# Mutating a minibinder against 30S ribosomal protein S3ae

The target is 30S ribosomal protein S3ae from an unclassified archaeon.

Target sequence: MAKKAAKIKIKKKKWFEIALPKILKGEVFAEALAETPEKLIGRNINASLGDILSASKKHMNIALKINEVKTNTAHTRIKSISVNEHYLSRKTKKNSKISGRKITKTKDGVKVDLRLCAICTSHCLTTTKKEIRKKLEEFINNVVTKTKEEGLIMDLISNNIQLNAKKELHKIYPIRNVELEKLVIE

Starting binder sequence: SDKKEFLRLLYEFVKVLYSPESEEDEERLEELFEQMAEILEKRGVSEDEFLEALQEMADKLDDPDDNSVFFKGQVSGEDSLEVWDKFN

Backbone model:
Amino acid sequence: MAKKAAKIKIKKKKWFEIALPKILKGEVFAEALAETPEKLIGRNINASLGDILSASKKHMNIALKINEVKTNTAHTRIKSISVNEHYLSRKTKKNSKISGRKITKTKDGVKVDLRLCAICTSHCLTTTKKEIRKKLEEFINNVVTKTKEEGLIMDLISNNIQLNAKKELHKIYPIRNVELEKLVIE
Amino acid sequence: SDKKEFLRLLYEFVKVLYSPESEEDEERLEELFEQMAEILEKRGVSEDEFLEALQEMADKLDDPDDNSVFFKGQVSGEDSLEVWDKFN
Repeated sequence: MAKKAAKIKIKKKKWFEIALPKILKGEVFAEALAETPEKLIGRNINASLGDILSASKKHMNIALKINEVKTNTAHTRIKSISVNEHYLSRKTKKNSKISGRKITKTKDGVKVDLRLCAICTSHCLTTTKKEIRKKLEEFINNVVTKTKEEGLIMDLISNNIQLNAKKELHKIYPIRNVELEKLVIE
Repeated sequence: SDKKEFLRLLYEFVKVLYSPESEEDEERLEELFEQMAEILEKRGVSEDEFLEALQEMADKLDDPDDNSVFFKGQVSGEDSLEVWDKFN
């Protein structure tokens, strides 16, 4: 009998495994086709932390870049981590959301752009919002400059930084949540 | 669902398509093709239309600038969904 799938013409390529960054335990999570390892370097990968780490992190997305290939395994570095916009909208609902952003360097000299938002428990005045934003941006600057890149990433994924920000801002006005909007690593 | 089953079959098909080791692998390709074709037949798609779509997929994967990534146990997002979406 005639084989139909055998009619499909392809070019010779190899399968390469793709591993998570060392900070995320370096496990293989994906594969890619390429003629040579050099063709993989620079390739961008977007994934959900819900698929990689835990279902409780479905709202967090990670962008990775292949930076080297060894022994048919492509290794990646983190470019950014972000929270799904629909998730943030559901957490905000009708309440006031105040965003803060700082571009600065970690303790170990890595330039990062960190955006957090604070969600108030009720409506607040414009002057109170300005005070909250100022304090939030001070908090961001302090936590980034005092923390190494690896610790910063893990504490953002675990919500430790967000919890500490909530405690600090609550001194000014009742805060329901602090959420990560985006972390970019340069 | 038929979509989840189709995409799982497509992932395995692509894995074997680019690394056939034996006559058993070539037979596996035909089995996977037939299983996917049965799913698409319910939607009025002929085997020839499906073969053409698979060739278009392979042409995209053969592009030297292709950036497709295959997550373990799944065909990666938009490139894989294009075969399904073409007919659904």

Every structure and binding outcome here is computed, not measured.

## Trial 1: Glu47Asn/Val69Ala

Each trial mutates the template, the best design so far, which begins as the starting binder. Its Glu47, in helix 3, forms a salt bridge with target Lys4, while Val69, in the strand, rests against target Ile18 and Ile45.

The predicted effect of Glu47Asn/Val69Ala on binding is negative, so the template stands. Asn47 finds no stable partner, and Ala69 only grazes target Ile18 and Glu31. Losing the charge pair, the hydrophobic packing or both could be responsible.

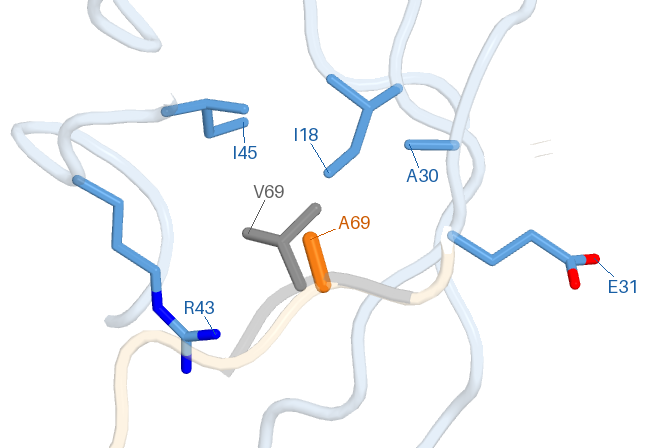
Val69Ala, with the old side chain in gray, the new in orange, and target residues including Ile18, Glu31 and Ile45 in blue. Each close-up shows one of several predicted models, with close polar atoms joined by dashes; some don't hold up in repeat predictions, and the text doesn't count them.

## Trial 2: Phe33Gly/Ala58Pro

Binder Phe33, in helix 2, lies against target Lys4. Ala58, in helix 3, brushes target Ile8, Lys9 and Ile10.

Compared with the template, Phe33Gly/Ala58Pro produces far looser predicted binding and is dropped. The variant cannot be placed reliably on the target, so there are no contacts to interpret. Both mutations may destabilize their helices, since glycine is very flexible and proline cannot donate a backbone hydrogen bond.

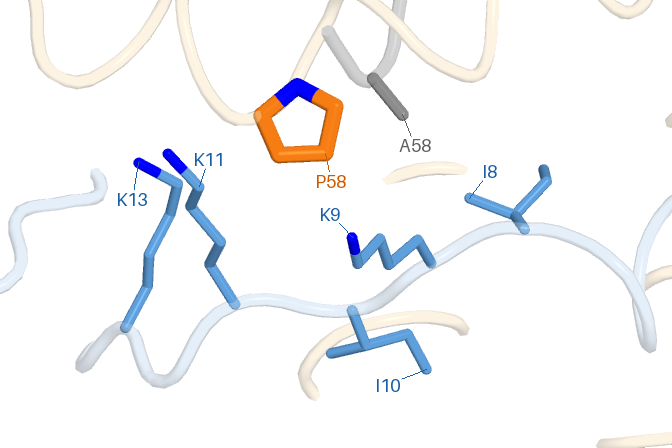
Ala58Pro, with target Ile8, Lys9 and Ile10.

## Trial 3: Gly73Glu/Val75Leu

Binder Gly73 and Val75 sit in the loop after the strand, neither in lasting contact with the target.

When you put Gly73Glu/Val75Leu into the binder, predicted affinity rises, and this becomes the template. Neither new residue engages the target steadily in this model, so contacts do not explain the gain. Replacing glycine may restrain the loop.

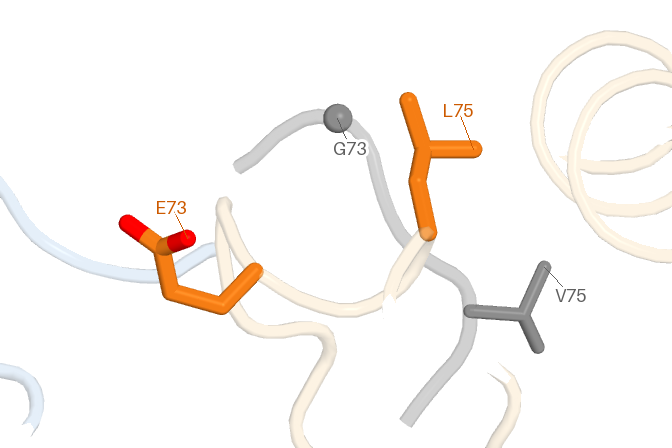
Gly73Glu/Val75Leu, with the old binder laid onto the new pose and no target residue near enough to draw.

## Trial 4: Gln55Tyr/Asp62Gln

In binder helix 3, Gln55 touches target Ile8 and hydrogen-bonds to the backbone of target Lys9. Binder Asp62 lies against target Ile10 and Lys11, bonding to the latter's backbone.

Placed in the template, Gln55Tyr/Asp62Gln shifts modelled binding unfavorably and is set aside. Tyr55 keeps only the packing. Gln62 bonds to the target backbone at Lys9 instead of Lys11 and leaves target Ile10. Elsewhere, binder Lys15 and Glu30 also lose hydrogen bonds. A thinner bonding network is a plausible cause, though neither mutation is isolated.

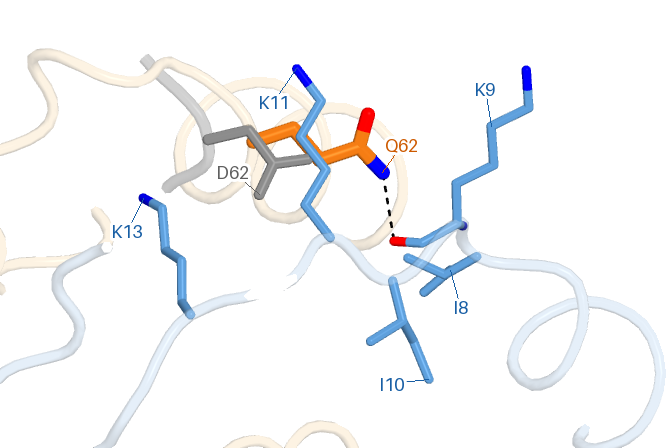
Asp62Gln, with target Lys9, Ile10 and Lys11.

## Trial 5: Phe13Tyr

This mutation adds a hydroxyl to binder Phe13, in helix 1, which sits against target Ala5 and Ile8.

Phe13Tyr is predicted to be roughly neutral for binding, and the template stays. Tyr13 trades that packing for a hydrogen bond to the backbone of target Ala5, while binder Glu30 loses some of its hold on the same stretch. The gain and losses may cancel.

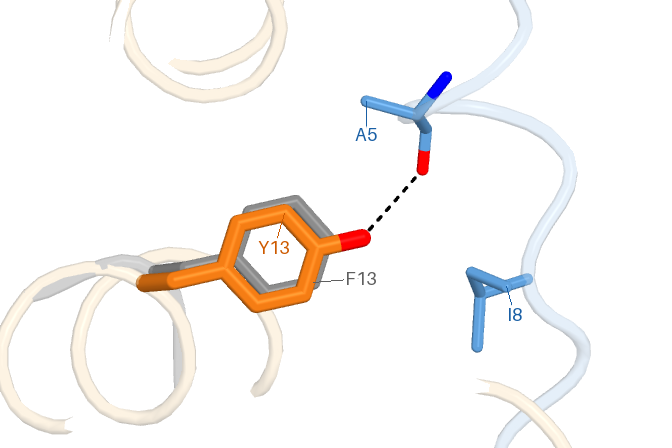
Phe13Tyr, with target Ala5 and Ile8.

## Trial 6: Asp62Asn

An amide replaces the carboxylate of binder Asp62, which touches target Ile10 and Lys11 and bonds to the Lys11 backbone.

When introduced into this binder, Asp62Asn improves computed binding and joins the template. Asn62 keeps those contacts and adds a hydrogen bond to the backbone of target Lys9. The backbone of binder Asp63 also bonds to target Lys13. Asparagine is about the size of aspartate but can donate hydrogen bonds as well as accept them, which probably suits this exposed target backbone. The longer glutamine of trial 4 may fit less neatly.

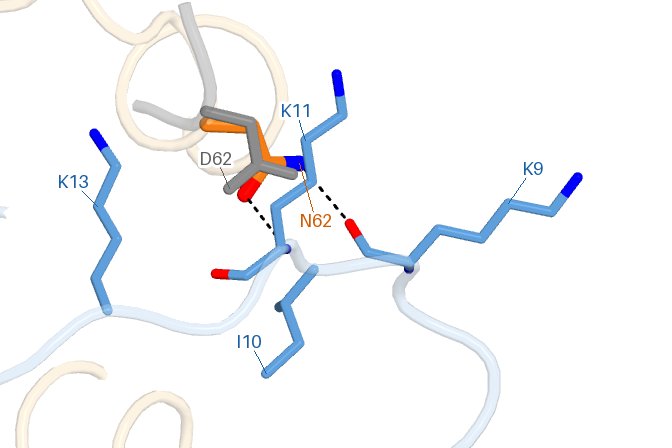
Asp62Asn, with target Lys9, Ile10, Lys11 and Lys13.

## Trial 7: Glu26Asp/Phe70Tyr/Phe71Asp

Binder Glu26, in helix 2, forms a salt bridge with target Lys3. In the strand, Phe70 touches target Trp15 and Glu31, and Phe71 covers target Phe29, Ala30, Ile45 and Ala47.

The modelled effect of these mutations on binding is negative, and none is kept. Asp26 preserves the salt bridge. Tyr70 retains target Trp15 and its backbone bond to target Glu31, but no longer packs against that glutamate. Asp71 gives up the hydrophobic patch and brings its charge near target Asp51. Lost packing and repulsion there are plausible causes, although the other mutations may contribute.

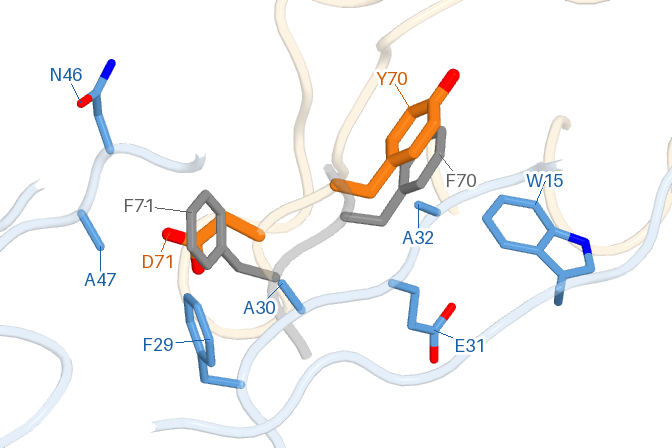
Phe70Tyr/Phe71Asp, with target Trp15, Phe29, Glu31 and Ala47.

## Trial 8: Leu54Ala/Lys72His/Ser76Ala

Binder Leu54, in helix 3, meets target Ile8. In the loop, Lys72 touches target Val28 and Phe29, pairing backbones with the latter, while binder Ser76 has no regular partner.

Against the template, these mutations produce about equivalent predicted binding and are not retained. Ala54 scarcely reaches target Ile8, while His72 keeps the backbone bond and lies along target Phe29, Ala30 and Glu31. Its new packing may offset the loss at position 54.

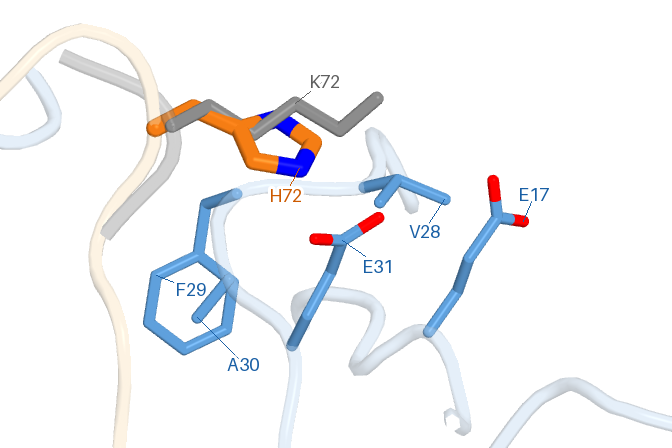
Lys72His, with target Val28, Phe29, Ala30 and Glu31.

## Trial 9: Asp66Leu/Phe70Tyr

Binder Asp66, in the loop before the strand, bonds through its backbone to target Arg43. Binder Phe70 rests on target Trp15 and Glu31.

When you put in Asp66Leu/Phe70Tyr, expected affinity falls, so the template is unchanged. The Leu66 backbone bonds to target Lys13 instead, and neighboring loop residues reach target Lys39 and Leu40. Binder Val69 loses target Ile45, and Tyr70 again loses packing against target Glu31. A shifted loop may unsettle the strand, but Phe70Tyr, shared with trial 7, is also suspect.

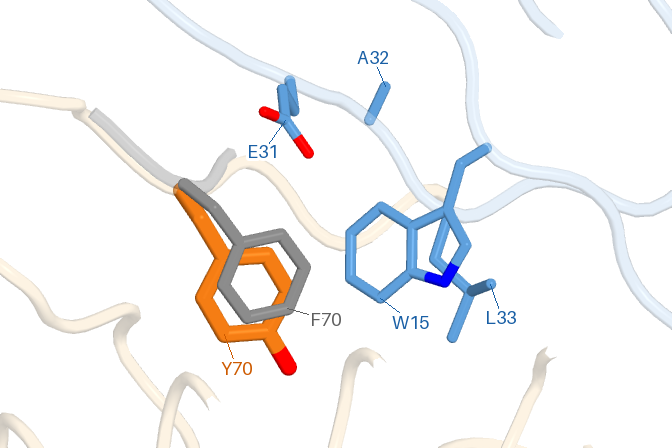
Phe70Tyr, with target Trp15, Glu31 and Leu33.

## Trial 10: Val14Thr/Leu75Gly

Binder Val14, in helix 1, leans on target Trp15. In the current template, loop residue Leu75 touches target Asp51.

Val14Thr/Leu75Gly leaves predicted binding about where it was and is not adopted. Thr14, shaped much like valine, still meets target Trp15. Gly75 loses its contact, but binder Gln74 gains a hydrogen bond to target Asp51, perhaps compensating.

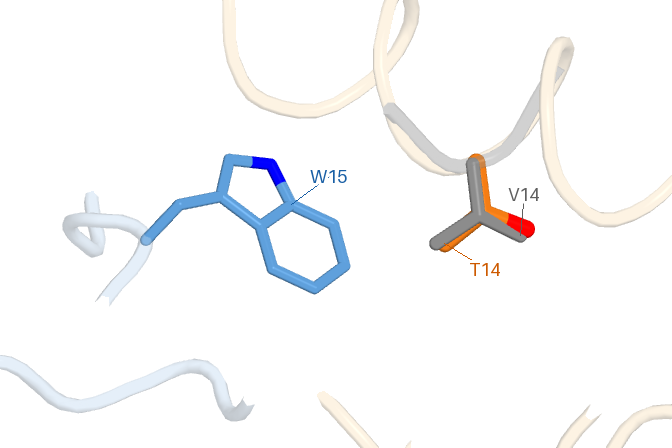
Val14Thr, with target Trp15.

## Trial 11: Asp2Glu/Lys4Arg/Asp79Tyr

The binder's Asp2 and Lys4, in helix 1, and Asp79, in helix 4, make no sustained target contact.

Asp2Glu/Lys4Arg/Asp79Tyr is predicted to be beneficial for binding and becomes the template. The new residues also stay off the interface. Elsewhere, binder Leu61, Lys72 and Gln74 pick up target Leu33, Glu31 and Asp51, respectively, while binder Phe70, Lys72 and Leu75 each shed some packing. The benefit appears indirect, and the contacts do not reveal its source.

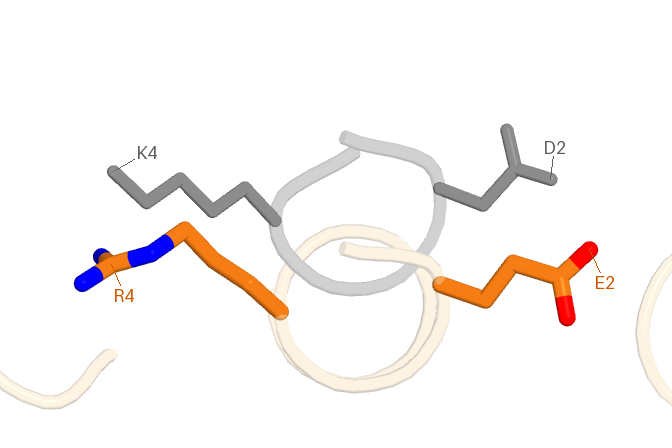
Asp2Glu/Lys4Arg, with no target residue near enough to draw.

## Trial 12: Asn67Asp/Lys72Gln/Glu73Arg

These binder positions lie in the loops flanking the strand. Asn67 hydrogen-bonds to target Arg43 and the target Lys39 backbone, and touches target Leu40. Lys72 pairs backbones with target Phe29 and touches target Glu31, while Glu73 now rests against target Asp51.

Introduced together, the mutations greatly impair modelled binding and are discarded. Asp67 gains a salt bridge with target Arg43 but loses target Lys39 and Leu40. Gln72 bonds to target Glu31 but abandons the backbone pairing, and Arg73 has no stable partner. New charge pairing apparently cannot make up for weakened anchors at both ends of the strand.

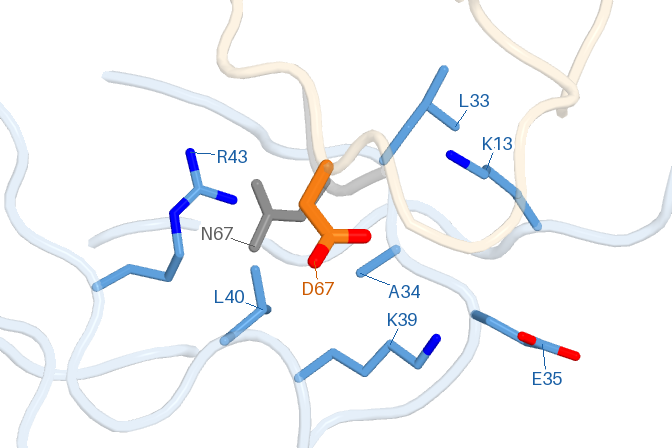
Asn67Asp, with target Lys39, Leu40 and Arg43.

## Trial 13: Lys15Arg/Asn62Asp

Binder Lys15, in helix 1, lies against target Trp15 and Glu31, forming a salt bridge with the latter. Binder Asn62 bonds to the target backbone at Lys9 and Lys11.

The computed effect of Lys15Arg/Asn62Asp on binding is negative, so the template stands. Arg15 keeps the salt bridge but loses packing against target Glu31, and Asp62 loses the bond to target Lys9. Since this reverses trial 6, position 62 probably explains at least part of the decline.

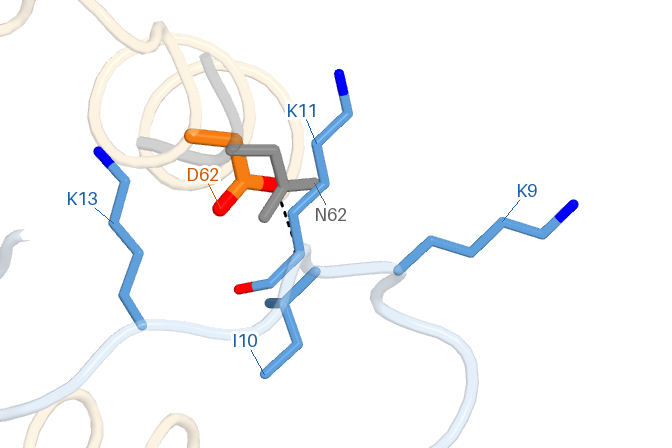
Asn62Asp, with target Lys9, Ile10 and Lys11.

## Trial 14: Phe33Gly/Phe71Val/Glu73Gln

Binder Phe33 sits against target Lys4 and Ala5, Phe71 covers target Phe29, Ala30 and Ile45, and binder Glu73 touches target Asp51.

Compared with the template, these mutations produce much looser predicted binding and are dropped. No trustworthy bound arrangement emerges. Removing both aromatic rings plausibly weakens separate parts of the interface. Phe33Gly also accompanies the large loss in trial 2, but is not isolated in either case.

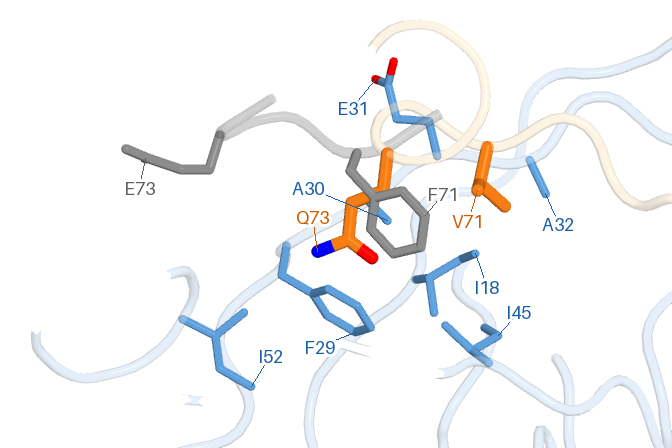
Phe71Val/Glu73Gln, with the variant laid onto the earlier design's pose beside target Phe29, Ala30 and Ile45.

## Trial 15: Asn62Ile

A branched hydrocarbon replaces the side chain of binder Asn62, which touches target Ile10 and bonds to the target backbone at Lys9 and Lys11.

When you put Asn62Ile into the binder, predicted affinity falls sharply, and asparagine stays. The modelled complex is too uncertain to show contacts. Isoleucine's side chain cannot form hydrogen bonds, so it probably leaves that target backbone without a partner.

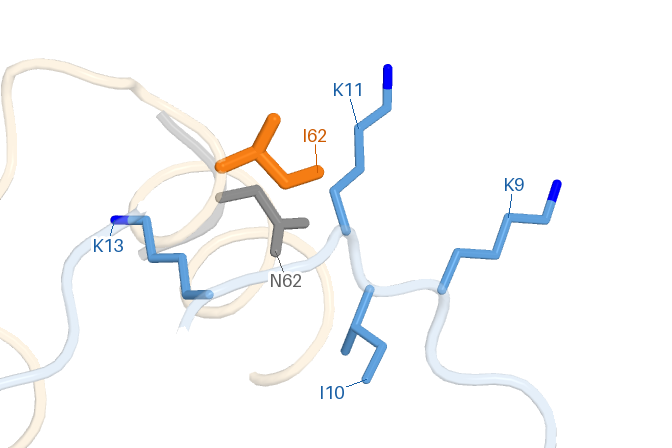
Asn62Ile, with target Lys9, Ile10 and Lys11.

## The final design

The best design is the template from trial 11. It carries Asp2Glu/Lys4Arg/Asp62Asn/Gly73Glu/Val75Leu/Asp79Tyr and is predicted to bind far better than the starting binder.

Final sequence: SEKREFLRLLYEFVKVLYSPESEEDEERLEELFEQMAEILEKRGVSEDEFLEALQEMADKLNDPDDNSVFFKEQLSGEYSLEVWDKFN

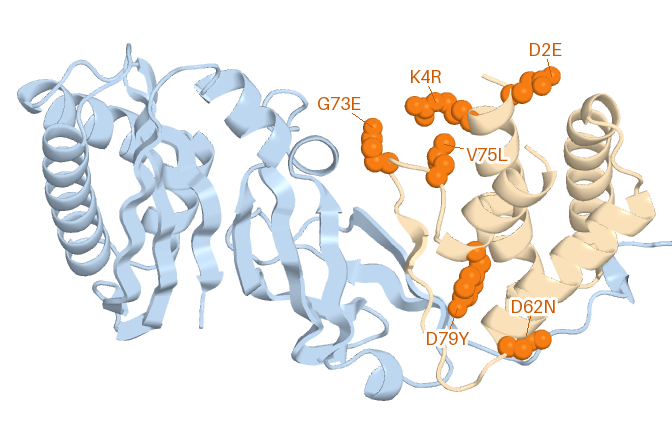
The final complex, with the target in pale blue, the binder in pale orange and side chains that differ from the start as orange spheres.

## What this target wants from a binder

The predictions most clearly favor asparagine at binder position 62, a short amide that bonds to the target backbone at both Lys9 and Lys11. Aspartate fares worse there, and isoleucine far worse.

They also favor a hydrophobic strand, with Val69 on target Ile18, Phe70 on target Trp15, and Phe71 on target Phe29 and Ile45. Backbone pairing at binder positions 70 and 72, and the hydrogen bonds of Asn67, appear to secure it. Along the target's N-terminal stretch, the best model uses bulky Phe33 for packing and acidic Glu26 and Glu47 against target Lys3 and Lys4. Binder Lys15 supplies the positive charge opposite target Glu31.

Binder positions 13, 14, 54 and 75 tolerate the substitutions tried, and some gains arise without direct contact. The predictions disfavor variants that put glycine or proline into the contacting helices, shrink the strand's side chains or make them more polar, or break backbone hydrogen bonds. Most of those warnings come from combined mutations, so they are less certain for any single position.